The target is a FYVE-type domain-containing protein from Aphanomyces, and the sequence used here may be a single domain of it.

Target sequence: MTGCDVTRWSRGSRCKECNCEFNILVRRHICRRCGFSYCFEHSTRRIALPSQGYKDPVRVCDDCFEWASKQFHLGEDDIYSGGE

Its site combines exposed hydrophobic side chains with a cluster of arginines, mostly on loops. The binder is a 93-residue minibinder.

Starting sequence: QPKIIFRPAKSKEDLIIFIIKIFLVYTYLEDEHWYLLYMNAKKLGLSRKEAYKIASKYFKKHGLSKKDLSKANIFIDNIMAEDVEEDYGYLFQ

This is the structural model for those sequences.
């Protein structure tokens, strides 16, 4: 994957998590991993997504944050010294 | 919604009045419009304190309600948030 492709983002009118409607008082935010739309409260997390070309932390929803966190942890565990 | 025609704001007052006119007419903005308003505020060196003061004067002058001023200030906060650059800066690089 050569990086984020914004043409693939689902720019929905409502937060995918809580279904609140976006308007001039509630700005839309896009999760960089799944491409769905979220309100501020359901997209506060940031994490690097190196497999997608994001070396620095980028906005993600809660589900994608948990997924990405597990990938770093599992990868780190898998590269433990063979003497353990 | 009618098309929004963006031009560089000549002053902090002009920008805030434009933002208020958008607030009074529009129910939502496209991502590009959020970023363009953000960039206008940054170019002018506009602070939140200045923005609220100008908005308050405009609302008083035109007999607009304090309840609507509170909502307009939320809209101003959304425009001036630093995460606007993070979210949309790539669109205009």
């Amino acid at each position: 994957m050569t990086g984020c492709d914004v043409t693939r983002w689902s720019r929905g009118s409502r937060c995918k998590e809580c279904n609140c409607e976006f308007n001039i008082l509630v700005r839309r935010h896009i999760c960089r991993r799944c491409g769905f739309s979220y309100c501020f409260e359901h997209s506060t997390r940031r994490i690097a997504l190196p497999s997608q070309g994001y070396k620095d932390p980028v906005r993600v929803c809660d589900d994608c944050f948990e997924w990405a966190s597990k990938q770093f942890h599992l990868g780190e565990d898998d590269i433990y010294s063979g003497g353990e | 919604q009618p098309k929004i025609i963006f031009r560089p704001a000549k002053s902090k007052e002009d920008l805030i009045i434009f933002i208020i006119k958008i607030f009074l007419v529009y129910t939502y903005l496209e991502d590009e419009h959020w970023y363009l308003l953000y960039m206008n505020a940054k170019k002018l060196g506009l602070s939140r304190k200045e923005a609220y003061k100008i908005a308050s004067k405009y609302f008083k002058k035109h007999g607009l309600s304090k309840k609507d001023l509170s909502k307009a200030n939320i809209f101003i906060d959304n425009i001036m948030a630093e995460d606007v650059e993070e979210d949309y800066g790539y669109l205009f690089q």

All structures and changes in binding described here are computed, and none has been measured.

In the starting model, binder F23, W34 and F75 rest against target I24, while binder K71 and I74 lie against target L25. Binder D31, in helix 2, forms salt bridges with target R11 and R28. From helix 5, binder D83, E86 and D87 pair with target R27, R32, R46 and R59, and binder Y88 and Y90 add aromatic contacts. Each mutant is built on and compared with the working design, the best sequence up to that point.

D83E lowers predicted affinity sharply. Binder D83, in helix 5, forms salt bridges with target R27 and R59, whereas the mutant cannot be placed reliably on the target. Glutamate keeps the charge but is one methylene longer, which suggests that the position of the carboxylate matters here. D83 is retained.

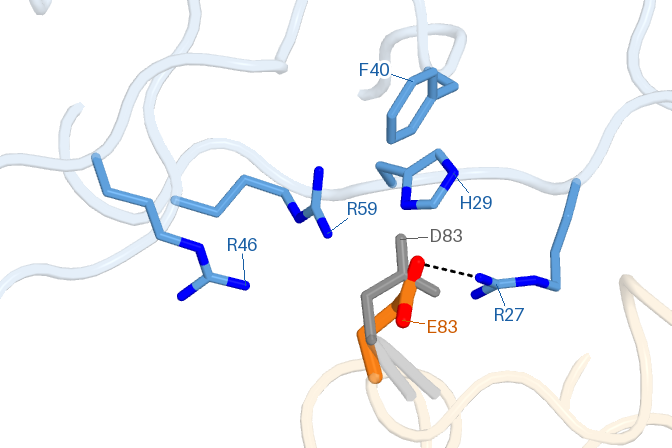
D83E is shown with target R27, R46 and R59, with the old side chain in gray, the new one in orange and target residues in blue. Here and below, any dashes link polar atoms that lie close in one sampled model; the text goes by what most predictions agree on, which may be fewer bonds.

If H62N is introduced, binding is expected to stay about the same. Neither histidine nor asparagine at this helix 3 position makes a persistent contact with the target, which probably explains the tolerance. Binder F23 loses its contact with target I24 at no evident cost. The mutation is not adopted.

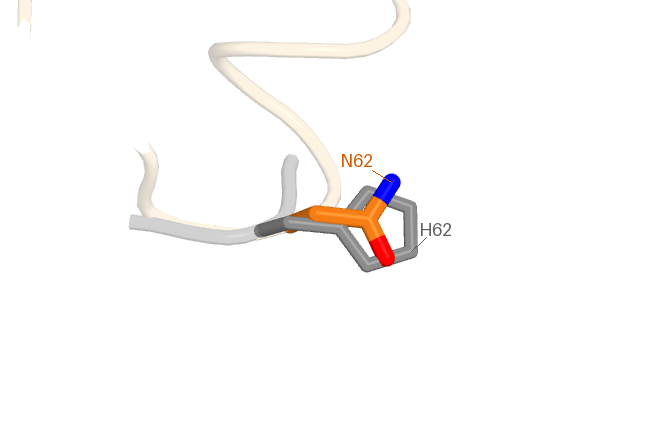
H62N is shown in close-up, with no target residue near enough to draw.

The V84W mutant roughly matches the working design in predicted strength. In helix 5, valine only grazes target R27, while tryptophan lies against it. Binder N78, Y88 and Y90 gain contacts with target R27, W9 and M1, respectively. However, binder D87 loses its salt bridge to R27, Y88 its hydrogen bond to the target R28 backbone, and Y90 its contact with target V6. Gains and losses appear to cancel, and valine stays.

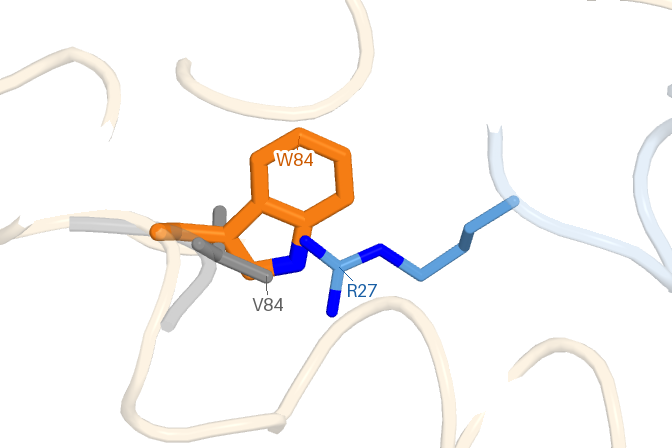
V84W is shown with target R27.

L29K causes a large drop in predicted affinity. Binder L29, a loop residue, makes only marginal contact with target I24, yet the mutant has no well-defined bound position. A positive charge may be poorly suited to a spot beside a hydrophobic residue on an arginine-rich surface, or the leucine may support the binder's own loop. L29 is kept.

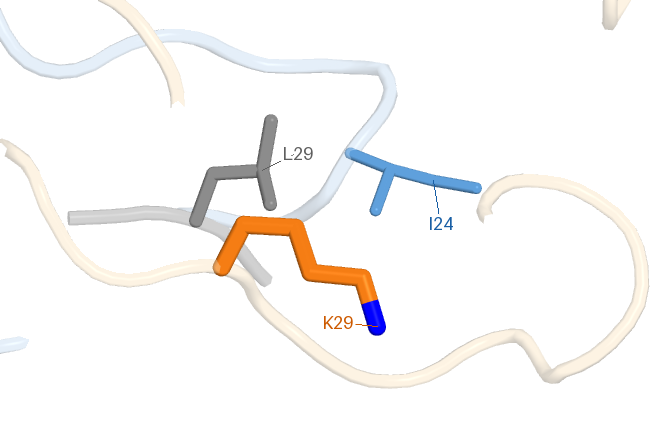
L29K is shown with target I24.

With D31E and L91A introduced together, binding is predicted to improve. Binder E31 preserves the salt bridges to target R11 and R28 and also reaches target W9. Its neighbors join in, with binder E30 pairing with R11 and R28, and binder E32 with R11. In helix 5, L91 has no lasting contact, while A91 brushes target C4 and V6, and binder Y90 leaves target V6 and W9. The wider charge network is a plausible source of the gain, but the effects of the mutations cannot be separated. Both enter the working design.

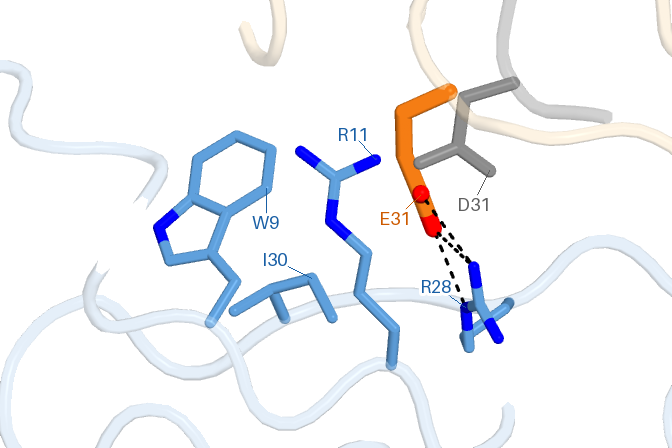
D31E is shown with target W9, R11, R28 and I30.

The D87S mutant loses much of the working design's predicted strength. Binder D87, in helix 5, forms salt bridges with target R27, R32 and R59, along with a backbone hydrogen bond to R32. With serine, no dependable complex is obtained. A short, neutral hydroxyl presumably cannot replace a carboxylate shared among arginines, and D87 remains.

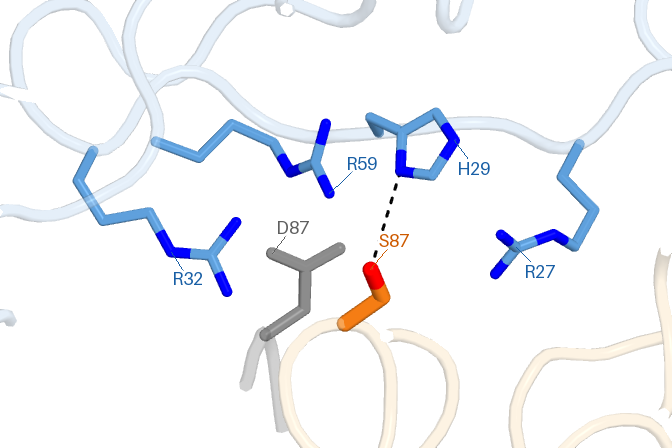
D87S is shown with target R27, H29, R32 and R59.

E31V reduces predicted affinity greatly. Valine holds none of the contacts that binder E31 makes with target W9, R11 and R28, and the salt bridges from binder E30 and E32 disappear too. Binder N78 and E86 form new hydrogen bonds elsewhere, apparently without compensating. The acid at position 31 thus seems to anchor its neighbors, and it is retained.

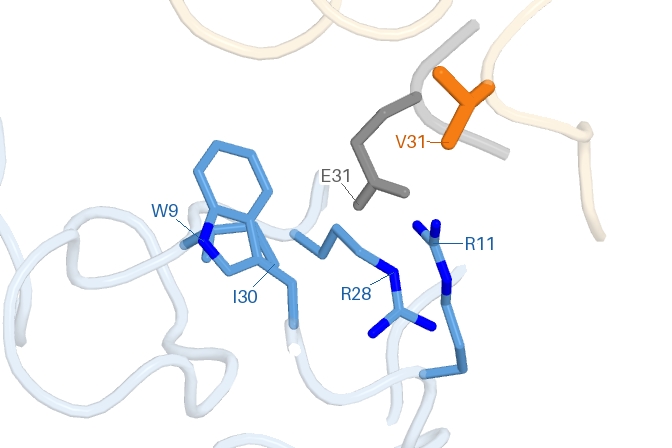
E31V is shown with target W9, R11, R28 and I30.

If A81V and Y90L are introduced together, binding is expected to weaken greatly. At loop position 81, alanine skims target R27, and valine skims both R27 and R59. In helix 5, binder Y90 contacts target T2, whereas L90 contacts V6. Binder N78 and D83 gain interactions, but binder E30 loses its salt bridges to target R11 and R28, and binder E31 separates from target W9. The binder may sit differently as a whole, although neither mutation can be blamed individually. Both are discarded.

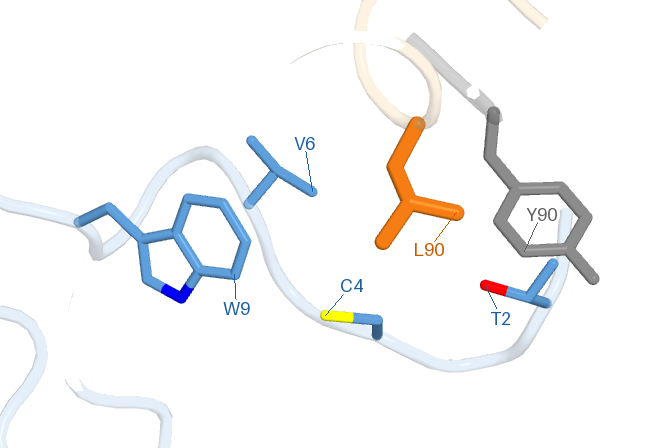
Y90L is shown with target T2, C4, V6 and W9, with the earlier binder superimposed on the mutant's pose.

The mutant carrying E30W and W34K is predicted to bind far more weakly than the working design. Binder E30 pairs with target R11 and R28, and binder W34, in helix 2, lies against target I24 and R27. The mutant's placement is too uncertain to assign contacts. Removing an acid, or exchanging an aromatic ring for a positive charge near an arginine, could each account for the loss. Neither mutation is kept.

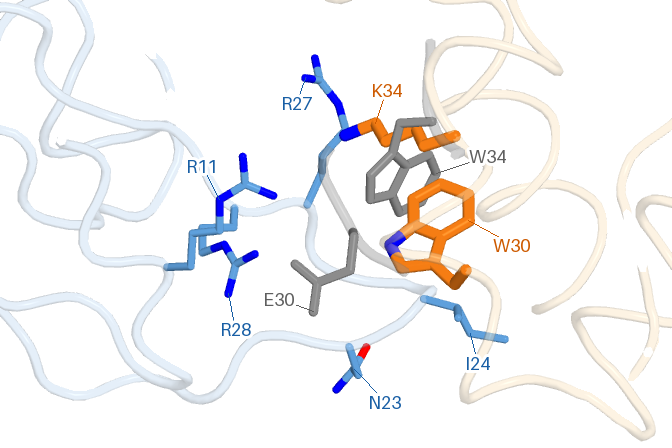
E30W and W34K are shown on the earlier design's pose with target R11, N23, I24, R27 and R28.

Y88N lowers predicted affinity. Binder Y88, in helix 5, rests against target W9 and hydrogen-bonds to the target R28 backbone, while asparagine makes only slight contact with target R27. Binder N78 and E86 gain hydrogen bonds, but binder E30 loses its salt bridges and E31 its contact with W9. Asparagine probably lacks the reach and ring surface needed here, and tyrosine stays.

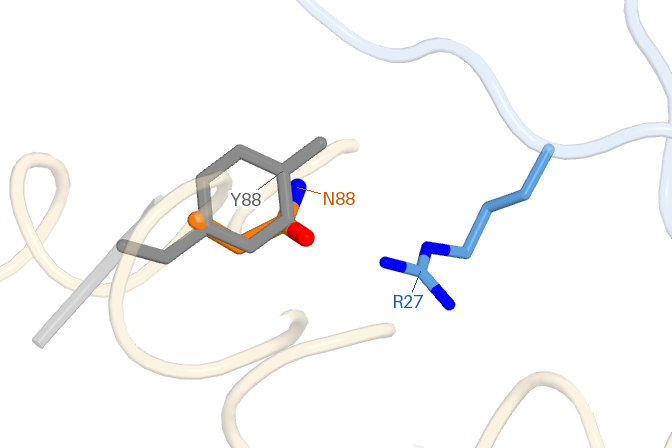
Y88N is shown with target R27, with the earlier binder superimposed on the mutant's pose.

If E86R is introduced, binding is expected to strengthen. The salt bridge from binder E86, in helix 5, to target R46 gives way to direct packing between the arginines, despite their like charge. Binder D87 trades its salt bridge with target R32 for one with R46, and binder L29 settles against target I24. Arginines can stack when nearby acids offset their charge, so this rearrangement may outweigh the repulsion, although the contacts do not establish the cause. E86R joins the working design.

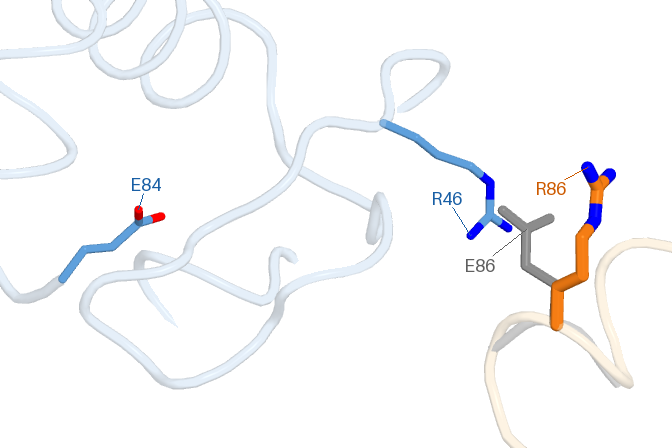
E86R is shown with target R46 and E84.

The mutant combining D83P and A91L falls far below the working design in predicted strength. Binder D83 pairs with target R27 and R59, and binder A91 lightly contacts target C4, V6 and W9. No reliable bound arrangement emerges for the mutant. Proline removes the charge and may distort helix 5. It is the likelier cause, since the starting design accommodates L91, but this mutant does not isolate it. Both mutations are dropped.

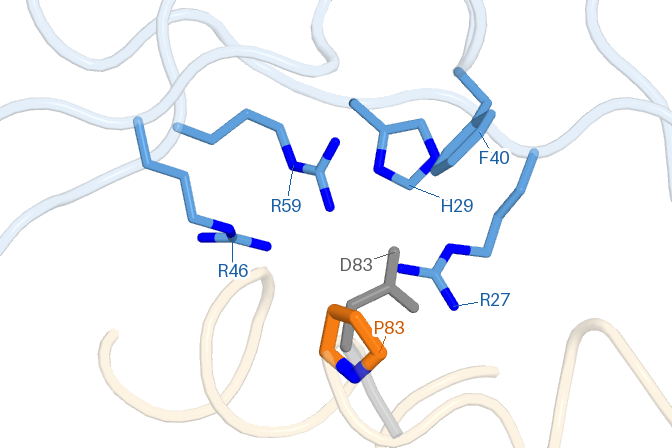
D83P is shown with target R27, H29, F40, R46 and R59.

Y26I decreases predicted affinity. Both side chains at this loop position only graze target I24, so the direct contact explains little. Binder N78 gains a hydrogen bond to the I24 backbone, but binder Y28, L29 and D87 lose their interactions with target N23, I24 and R27, respectively. The beta-branched isoleucine may alter the shape of the loop. Y26 is retained.

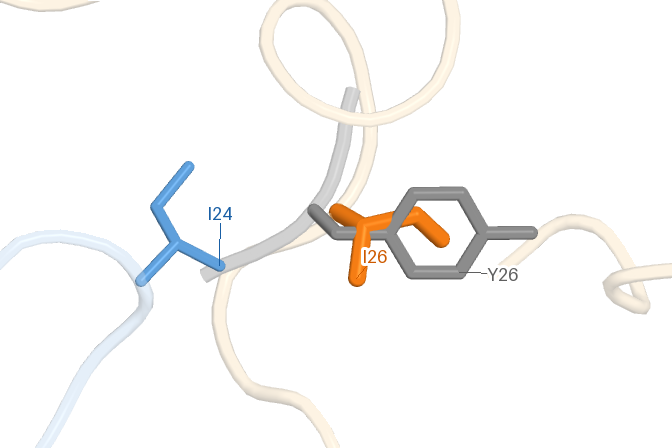
Y26I is shown with target I24.

With E32D, binding is predicted to weaken. Binder E32, in helix 2, forms a salt bridge with target R11, while aspartate maintains no contact, and binder E30 also loses R11. Because the charge is unchanged, the shorter reach is the probable cause. Glutamate is kept.

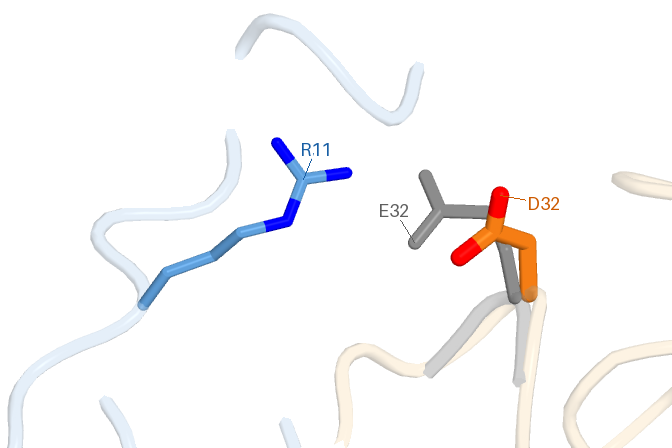
E32D is shown with target R11.

The E31P mutant is predicted to interact far more weakly than the working design. Binder E31 engages target W9, R11 and R28, whereas the proline mutant cannot be positioned with confidence. Like valine, proline offers no charge to the arginines, and it may also constrain the backbone near the start of helix 2. E31 remains.

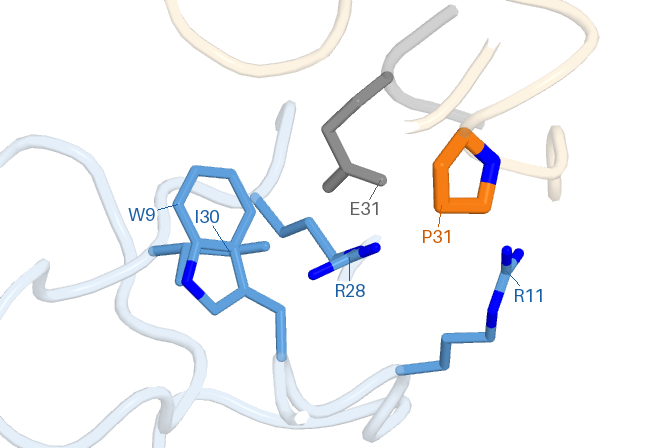
E31P is shown with target W9, R11, R28 and I30.

A81S raises predicted affinity. Neither alanine nor serine at this loop position holds a contact with the target in these models, and the only change elsewhere is the loss of the salt bridge between binder D83 and target R27. The contacts therefore do not explain the gain. A81S is carried forward.

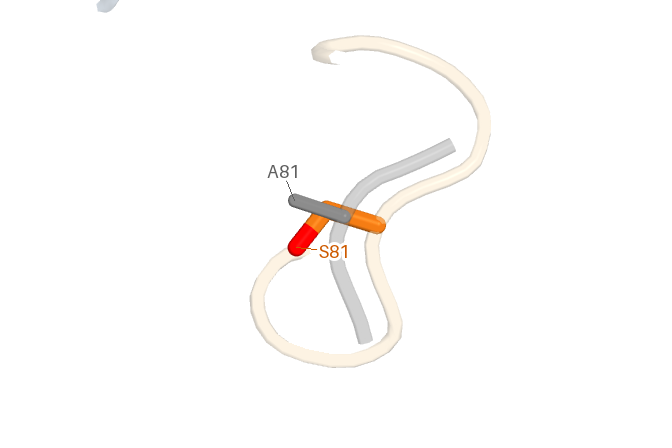
A81S is shown in close-up, with no target residue near enough to draw.

The best design overall carries D31E, A81S, E86R and L91A. It is predicted to bind far better than the starting design, and its interface is modelled with confidence.

Final sequence: QPKIIFRPAKSKEDLIIFIIKIFLVYTYLEEEHWYLLYMNAKKLGLSRKEAYKIASKYFKKHGLSKKDLSKANIFIDNIMSEDVERDYGYAFQ

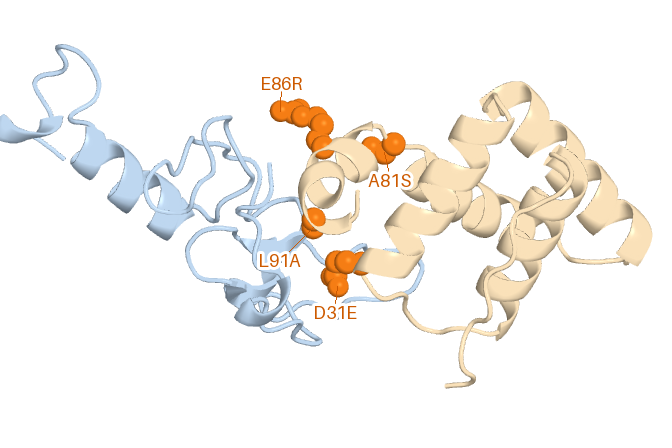
The final complex is shown with the target in pale blue, the binder in pale orange and the side chains that differ from the start as orange spheres.

The predictions favor a binder that meets this target's arginines with precisely placed acids. Glutamates at binder positions 30, 31 and 32 serve target R11 and R28, with charge appearing essential at 31 and length important at 32. Aspartates at binder positions 83 and 87 together serve target R27, R46 and R59, and even glutamate is disfavored at 83. Not every nearby position needs an acid, since arginine is preferred to glutamate at 86.

Hydrophobic and aromatic contacts complete the modelled interface. Binder L29 and F75 cover target I24, binder K71 and I74 flank target L25, binder W34 lies against target R27, and binder Y88 contacts target W9 and R27. Binder T27 and N78 hydrogen-bond to the target backbone at I24 and L25. Several of these positions are untested, so their support is structural only. The predictions also favor tyrosine at binder position 26 and serine at 81, although neither makes a substantial contact. They argue against neutralizing the acids at 31 and 87, placing proline at 31 or probably 83, putting lysine at 29, and replacing Y88 with a small polar side chain.